# Side-chain replacements in a minibinder against nucleoside 2-deoxyribosyltransferase

The target was an archaeal nucleoside 2-deoxyribosyltransferase.

Target sequence: MGKIRKIYVAGPLCTEENRKFLEKIDKICKEFGFDTFLPHKDAGLYKELKDIDRISKRDVEELYICDAMIGVLNGICVGAGTAWEMGYAQALGKKVVGLKTDRKINESISDISAVIAGAVKIVESIDELKKELEQLKEVMD

Starting binder sequence: SEEEYLEKLMKLSKKSKRAAGIVFMFLFGLEQYKEGKIKEEFDREFVEEFLEAVKKYVKEQYEKLTEEDKEALKEIIEVLEEIIKNS

Predicted complex (target, then binder):
Amino acid sequence: MGKIRKIYVAGPLCTEENRKFLEKIDKICKEFGFDTFLPHKDAGLYKELKDIDRISKRDVEELYICDAMIGVLNGICVGAGTAWEMGYAQALGKKVVGLKTDRKINESISDISAVIAGAVKIVESIDELKKELEQLKEVMD
Amino acid sequence: SEEEYLEKLMKLSKKSKRAAGIVFMFLFGLEQYKEGKIKEEFDREFVEEFLEAVKKYVKEQYEKLTEEDKEALKEIIEVLEEIIKNS
């Protein structure tokens, strides 16, 4: 069933550097021919508590529609929102790839990060990510 | 104990990729829920809602589940039910 057409791209959104890195990953996916969903650009950045529920439902709906997910795991710990989304995609049987380029799967990998690393393929460079995208592209046909 | 339940869920997550996804959702959903205001590790309301979601997921995805998925998910459900009973 070669139907990977759309990739959900998620990761930290707290800093401008975080957002720009996700946009770089999003651009790379598009260069390989995939459609993408990038929450902070495609759904917006609402900060009101009432809007959080509506955005979360839209994010979950888009993740359900997407064929694969890339979760950026950079930082001192895995962001709970991104990790939840990776779990959801994994439970639905979708292809999930983690990307961690900061090289510090910290000493706290013994907790939540260890569970993710045992069940989700994590690549440590953009070059490795591109190899994964090439394999996913073969499934598009 | 709470630690024992978490260890049991982590072992079950290694039995199948779909079971791992469900355990991830529990663990990381609990972390997001705790940021709201709750100090207790297992909030009964959260666990009850999650258990119902897992049961719905099993029904909706039934034909896609492998035998390993079904065995692990049944055990996960049992752990969640035990958490609720003892909380």
């Amino acid at each position: 069933m070669g139907k990977i057409r759309k990739i959900y791209v998620a990761g930290p959104l707290c800093t401008e550097e975080n957002r720009k890195f996700l946009e770089k990953i999003d651009k790379i996916c598009k260069e390989f021919g995939f459609d993408t969903f990038l929450p902070h650009k495609d759904a917006g950045l609402y900060k009101e508590l009432k809007d959080i529920d509506r955005i979360s439902k839209r994010d979950v709906e888009e993740l359900y529609i997407c064929d694969a997910m890339i979760g950026v795991l950079n930082g001192i710990c895995v962001g709970a929102g991104t990790a939840w989304e990776m779990g959801y995609a994994q439970a639905l049987g979708k292809k999930v790839v983690g990307l961690k380029t900061d090289r510090k799967i910290n000493e706290s990998i013994s907790d939540i990060s260890a569970v993710i690393a045992g069940a989700v393929k994590i690549v440590e460079s953009i070059d490795e990510l591109k190899k994964e995208l090439e394999q996913l592209k073969e499934v598009m046909d | 104990s709470e630690e024992e339940y978490l260890e049991k869920l982590m072992k079950l997550s290694k039995k199948s990729k779909r079971a791992a996804g469900i355990v991830f959702m529990f663990l990381f959903g609990l972390e997001q829920y705790k940021e709201g205001k709750i100090k207790e590790e297992f909030d009964r309301e959260f666990v009850e809602e999650f258990l119902e979601a897992v049961k719905k997921y099993v029904k909706e995805q039934y034909e896609k589940l492998t035998e390993e998925d079904k065995e692990a998910l049944k055990e996960i459900i049992e752990v969640l039910e035990e958490i609720i009973k003892n909380s």

Every structure and outcome described here was predicted by computation, and nothing was measured.

## Helix 2 near target A91 and A80

The first variant, R18D, replaced an arginine on binder helix 2 that rested against target A91. The modelled interface deteriorated sharply, and the binder could no longer be placed with confidence. Aspartate is much shorter and oppositely charged, so lost reach, reversed charge or both may have been responsible. The starting design remained the incumbent, meaning the best design so far.

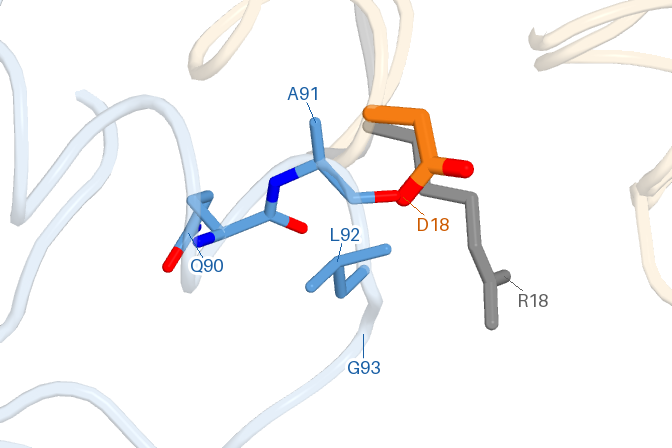
R18D laid onto the earlier pose near target Q90, A91 and L92, with the old side chain gray, the new one orange and target residues blue. In every panel, a dashed line is a polar contact in that particular model; the description keeps to bonds found in a majority of the models.

F28E changed a helix 2 phenylalanine that lay among target A80, A83, W84, I112 and I116. A large deterioration followed, with no reliable bound arrangement. That patch is nonpolar, and a carboxylate would probably give up its surrounding water there with little in return.

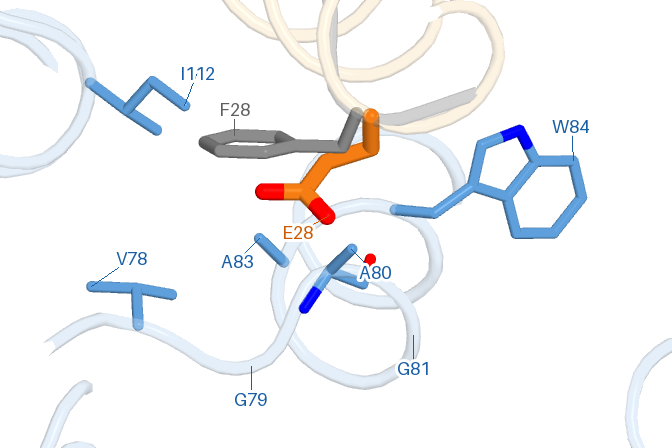
F28E overlaid on the earlier pose beside target A80, A83, W84 and I112.

F28I offered the same patch an isoleucine. The modelled interface again deteriorated badly, leaving the binder's position uncertain. Hydrophobicity alone seemed insufficient, perhaps because a short, branched side chain cannot cover the surface that a ring does.

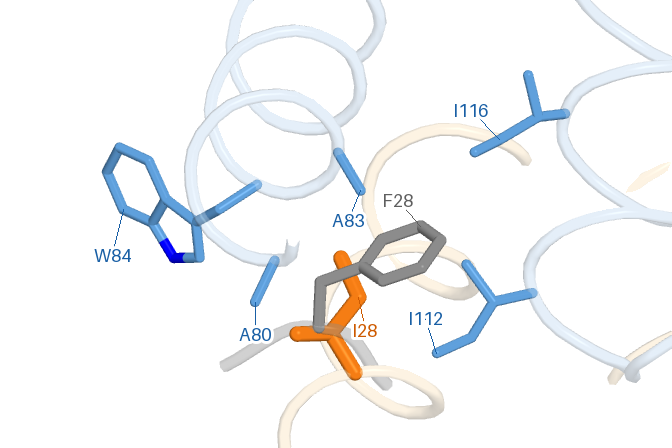
F28I with target A80, A83, W84, I112 and I116.

R18K put lysine in place of the binder arginine beside target A91. The modelled interface deteriorated greatly, and no dependable complex emerged. Since the positive charge was preserved, arginine's extra reach or its flat guanidinium group probably mattered.

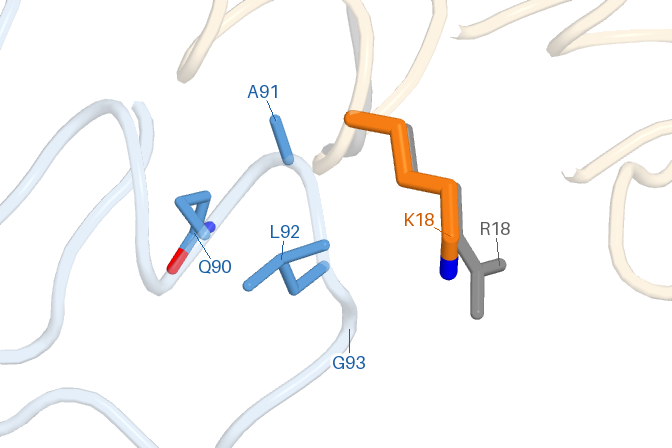
R18K set onto the earlier pose near target Q90, A91, L92 and G93.

## Helices 2 and 3 around target A91 and L92

Y57M replaced a tyrosine on binder helix 3 that touched target A91 and hydrogen-bonded to its backbone. The modelled interface improved, and this variant became the incumbent. Methionine gave up the hydrogen bond but lay against target Y88, A91 and L92. Elsewhere, binder K17 met target Q90, and binder R18 gained hydrogen bonds to the backbone of target A91 and L92. The flexible, nonpolar chain may have fitted this surface better while leaving the backbone available to the arginine.

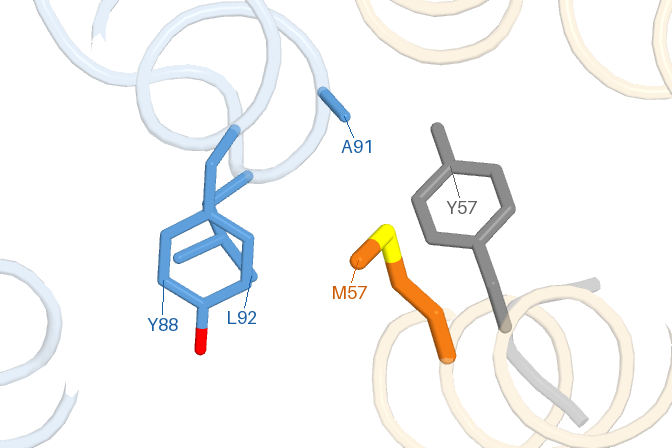
Y57M with target Y88, A91 and L92.

R18H exchanged that arginine, now both touching target A91 and bonded to the nearby backbone, for histidine. The deterioration was severe, and the prediction settled on no trustworthy placement. Backbone carbonyls at the end of a helix are good partners for a long, positive hydrogen-bond donor, a role that the shorter, mostly neutral histidine probably could not fill.

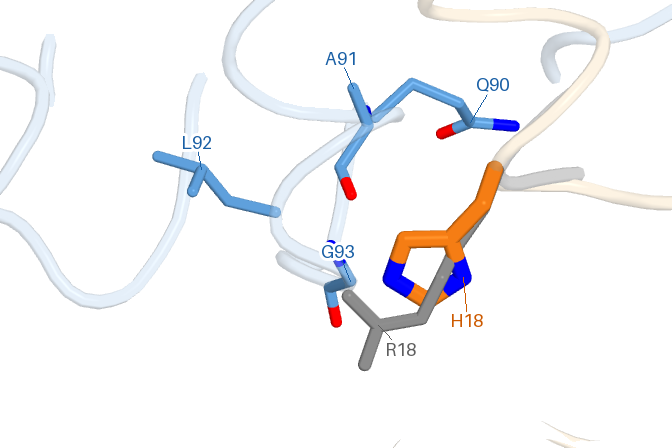
R18H laid onto the earlier pose beside target A91, L92 and G93.

## Helix 2 along the target helix from A80 to A91

Q32F placed a phenylalanine where a binder glutamine touched target A80. The modelled interface held about level, so the incumbent stayed. The ring kept contact with target A80 and also reached I55 and G81. Those added contacts brought no clear benefit, for reasons the structure did not reveal.

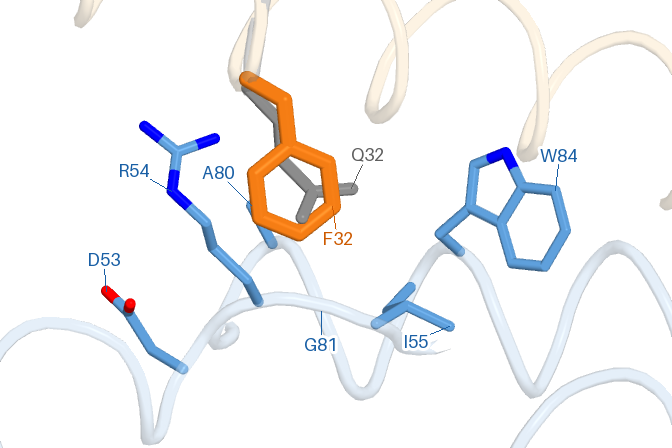
Q32F among target I55, A80, G81 and W84.

G21Q added a side chain to a binder glycine that only grazed target G87, Y88, Q90 and A91. The modelled interface deteriorated steeply, with no confident docking. A glycine with little contact can mark a place where helices approach very closely, and glutamine probably found no room.

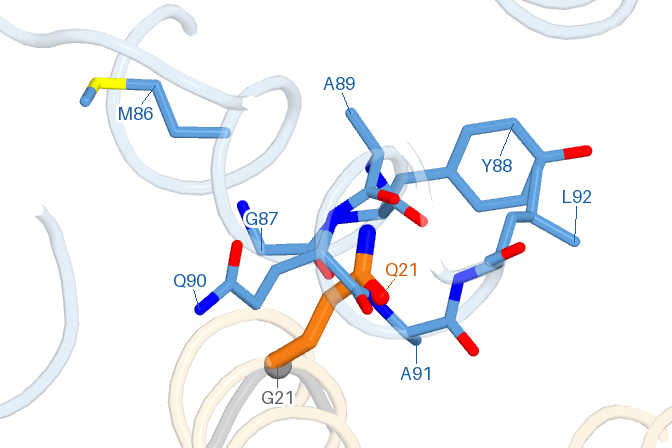
G21Q overlaid on the earlier pose against target G87, Y88, Q90 and A91.

G21L tried a nonpolar side chain facing the same target residues. This too caused a large deterioration and left the complex unresolved. With polar and nonpolar replacements faring alike, bulk was the likelier problem.

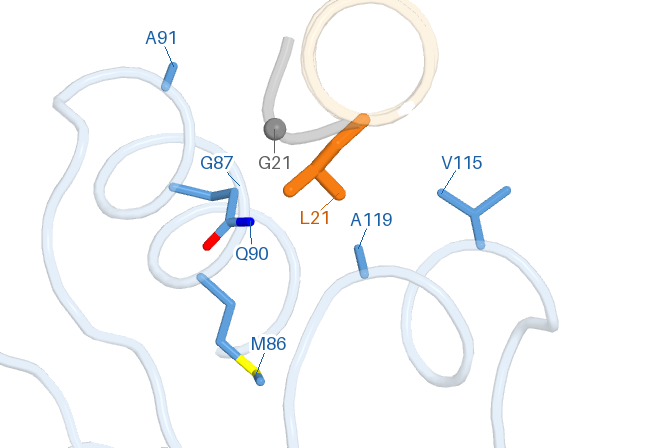
G21L near target G87, Q90, A91, V115 and A119.

M25A shortened a binder methionine that lay across target W84, G87 and Y88, with its own backbone hydrogen-bonded to W84. The modelled interface deteriorated markedly. Alanine still touched target G87 and Y88 but lost W84. Binder Q32 moved from target A80 to D53 and the backbone of I52, while binder K17 and F24 lost target Q90 and A119, respectively. Such scattered changes suggested that methionine helped seat the whole helix.

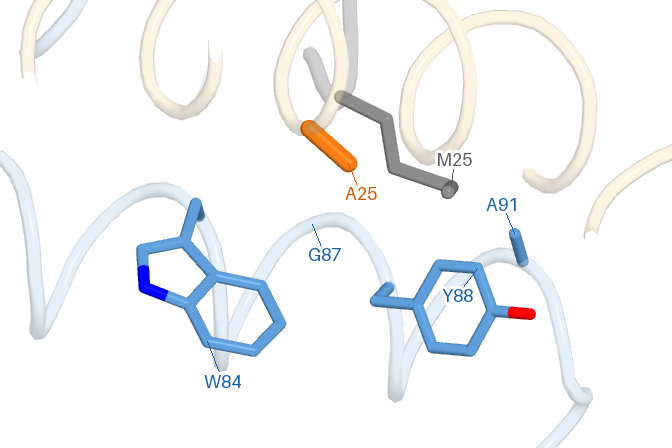
M25A with target W84, G87, Y88 and A91.

M25F presented an aromatic ring to target W84, G87 and Y88 in place of the methionine. The result was a severe deterioration, without a reliable binding position. The site apparently needed length combined with a slim, flexible shape, which neither alanine nor phenylalanine supplied.

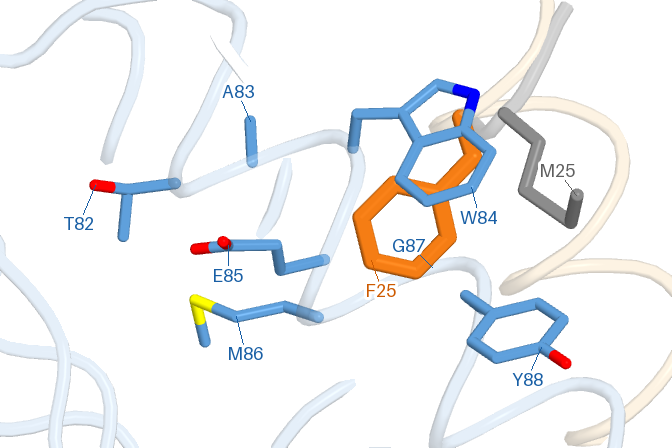
M25F set onto the earlier pose beside target A83, W84, G87 and Y88.

F28L substituted leucine for the binder ring that contacted target A80, A83, W84, I112 and I116. The modelled interface deteriorated heavily, and the binder's placement became doubtful. Taken with the glutamate and isoleucine variants, this pointed to a need for phenylalanine's size and flat face.

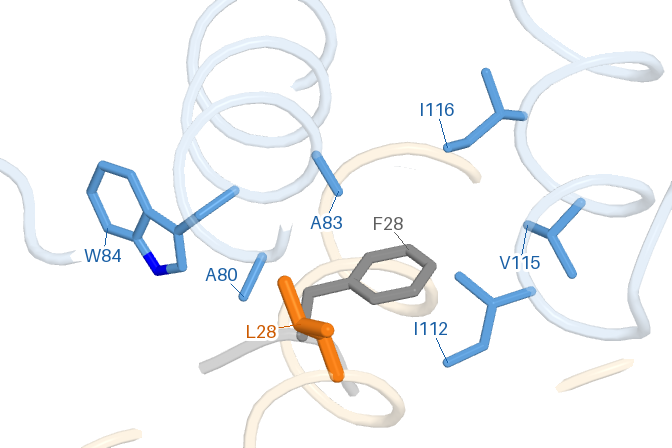
F28L among target A80, A83, W84, I112 and I116.

## Charged positions at and beyond the rim

E31Q removed the charge from a helix 2 glutamate that touched target A80. The modelled interface deteriorated, though less drastically than with the preceding replacement. Glutamine still touched target A80, so the contacts did not explain the difference. A longer-range effect of the charge was one possibility.

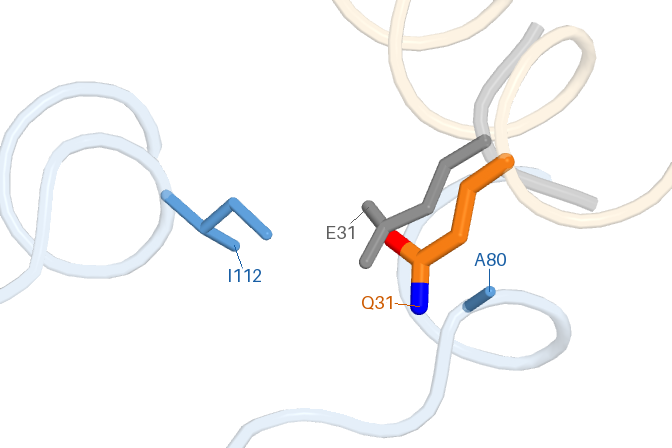
E31Q with target A80 and I112.

K64N changed a lysine on binder helix 3 that had no consistent contact with the target. The modelled interface deteriorated sharply. Asparagine made no consistent contact either, leaving no direct explanation. It is less favorable in helices than lysine, so it may have unsettled the binder's own structure.

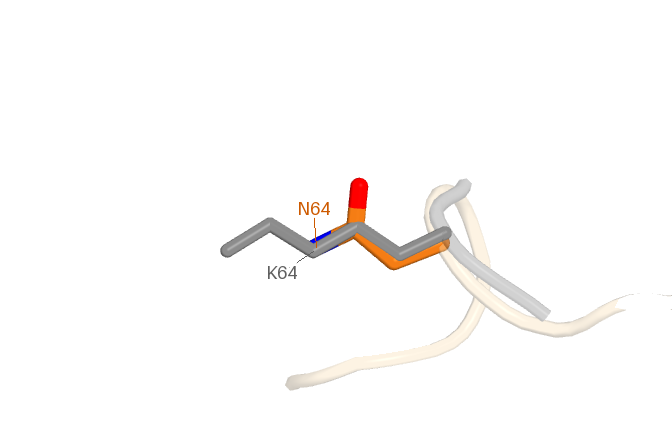
K64N, with no target residue close enough to be drawn.

## The patch around target V115 and I116

F24I replaced a helix 2 phenylalanine that sat against target G87, V115, I116 and A119. The modelled interface improved, making Y57M+F24I the incumbent. Isoleucine retained target G87, V115 and I116 but not A119, and binder K17 lost target Q90. The contacts alone did not account for the gain, although a more compact side chain may have let the helices fit together more comfortably.

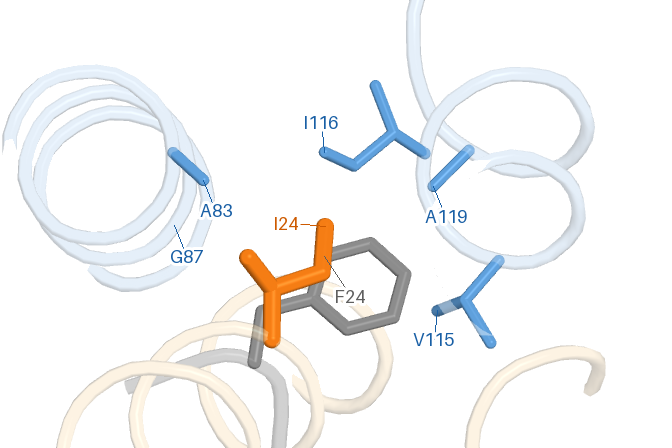
F24I with target G87, V115, I116 and A119.

I24V trimmed a carbon from that isoleucine where it met target G87, V115 and I116. The modelled interface was essentially unchanged in quality, and isoleucine was kept. Valine touched the same residues, while binder K17 regained target Q90 and binder A20 reached target A119. Either compact, branched side chain seemed adequate here.

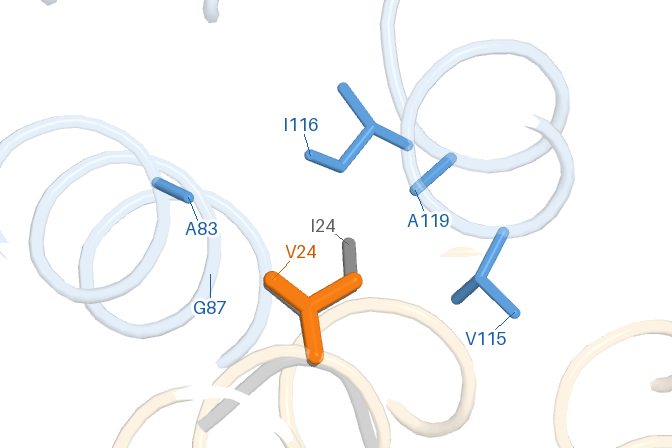
I24V beside target G87, V115, I116 and A119.

## The target surface from W84 to G93

R18Y replaced the binder arginine, which in this incumbent touched target A91 and G93 and hydrogen-bonded to the backbone of A91 and L92. A large deterioration resulted. Tyrosine kept only the contact with target G93, and the hydrogen bonds disappeared. Like the other replacements here, it probably lacked arginine's combination of reach, charge and hydrogen-bonding geometry.

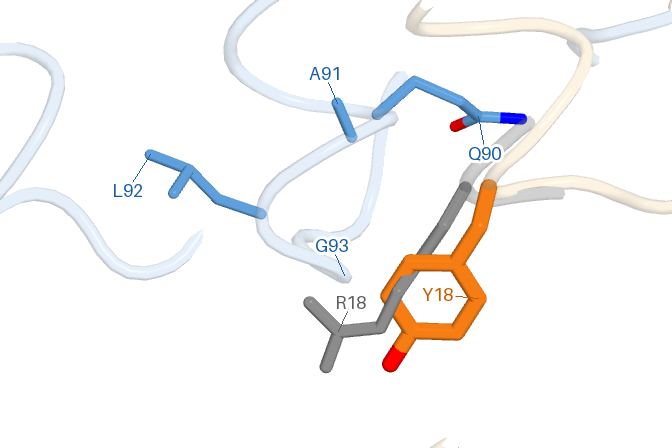
R18Y with target Q90, A91, L92 and G93.

M25G removed the binder side chain lying on target W84, G87 and Y88. The modelled interface deteriorated greatly, and no convincing complex was predicted. Glycine presumably left the methionine's space empty, and its flexibility may also have loosened helix 2.

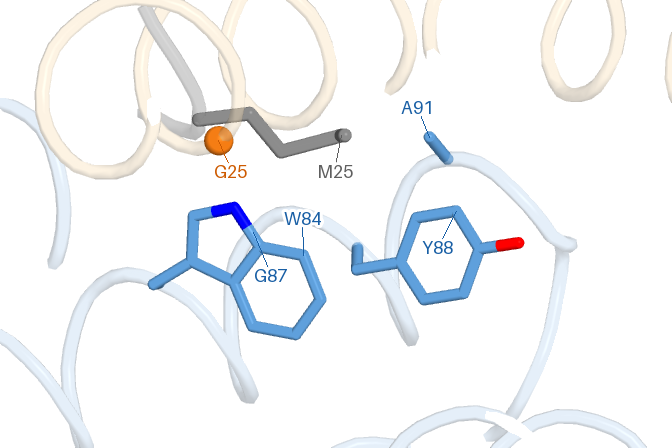
M25G facing target W84, G87, Y88 and A91.

A53L enlarged an alanine on binder helix 3 that made no lasting contact with the target. The modelled interface improved, and the replacement joined the incumbent. Leucine only brushed target W84, while binder K17 recovered target Q90 and binder F28 lost target I112. So light a touch hardly explained the gain, and leucine may instead have supported the neighboring binder side chains.

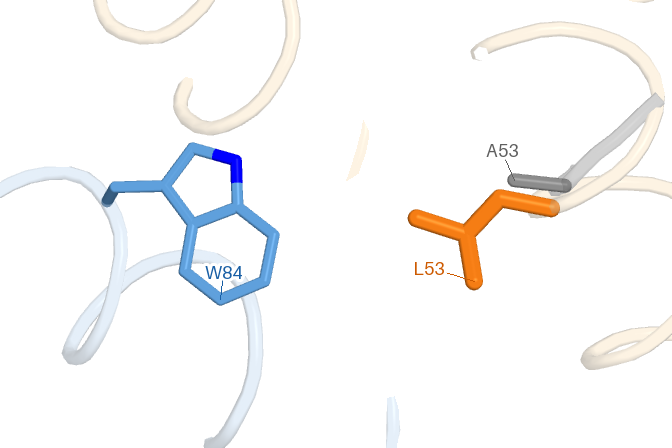
A53L with target W84.

## What the target wants from a binder

The best design overall was F24I+A53L+Y57M, whose modelled interface was confidently predicted and greatly improved over the start.

Final binder sequence: SEEEYLEKLMKLSKKSKRAAGIVIMFLFGLEQYKEGKIKEEFDREFVEEFLELVKKMVKEQYEKLTEEDKEALKEIIEVLEEIIKNS

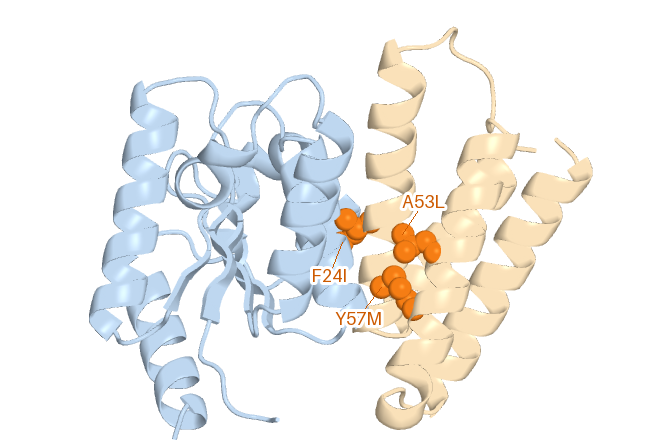
The whole final complex, with the target pale blue, the binder pale orange and the side chains changed by F24I+A53L+Y57M as orange spheres.

The predictions favored a largely nonpolar face on binder helix 2, with closely matched shapes. Position 28 called for phenylalanine, which ended up against target V78, A80, A83, S113 and I116. Position 25 called for methionine across target W84, G87 and Y88, and position 21 for glycine. At position 18, arginine was preferred to every alternative tried, and it hydrogen-bonded to the backbone of target A91 and L92.

Around that core, the models favored isoleucine or valine at binder position 24, against target G87, V115 and I116. On helix 3 they favored methionine at 57, against target Y88, A91 and L92, and leucine at 53. Binder position 32 accepted glutamine or phenylalanine. Binder M10, K17, I22 and Q61 also touched the target but were never varied.

The predictions argued against adding bulk at binder position 21, shrinking M25 or making it aromatic, and trading F28 for a charged or aliphatic side chain. They also favored keeping binder R18 even over lysine, and leaving E31 and K64 in place, although the contacts explained neither of those last preferences.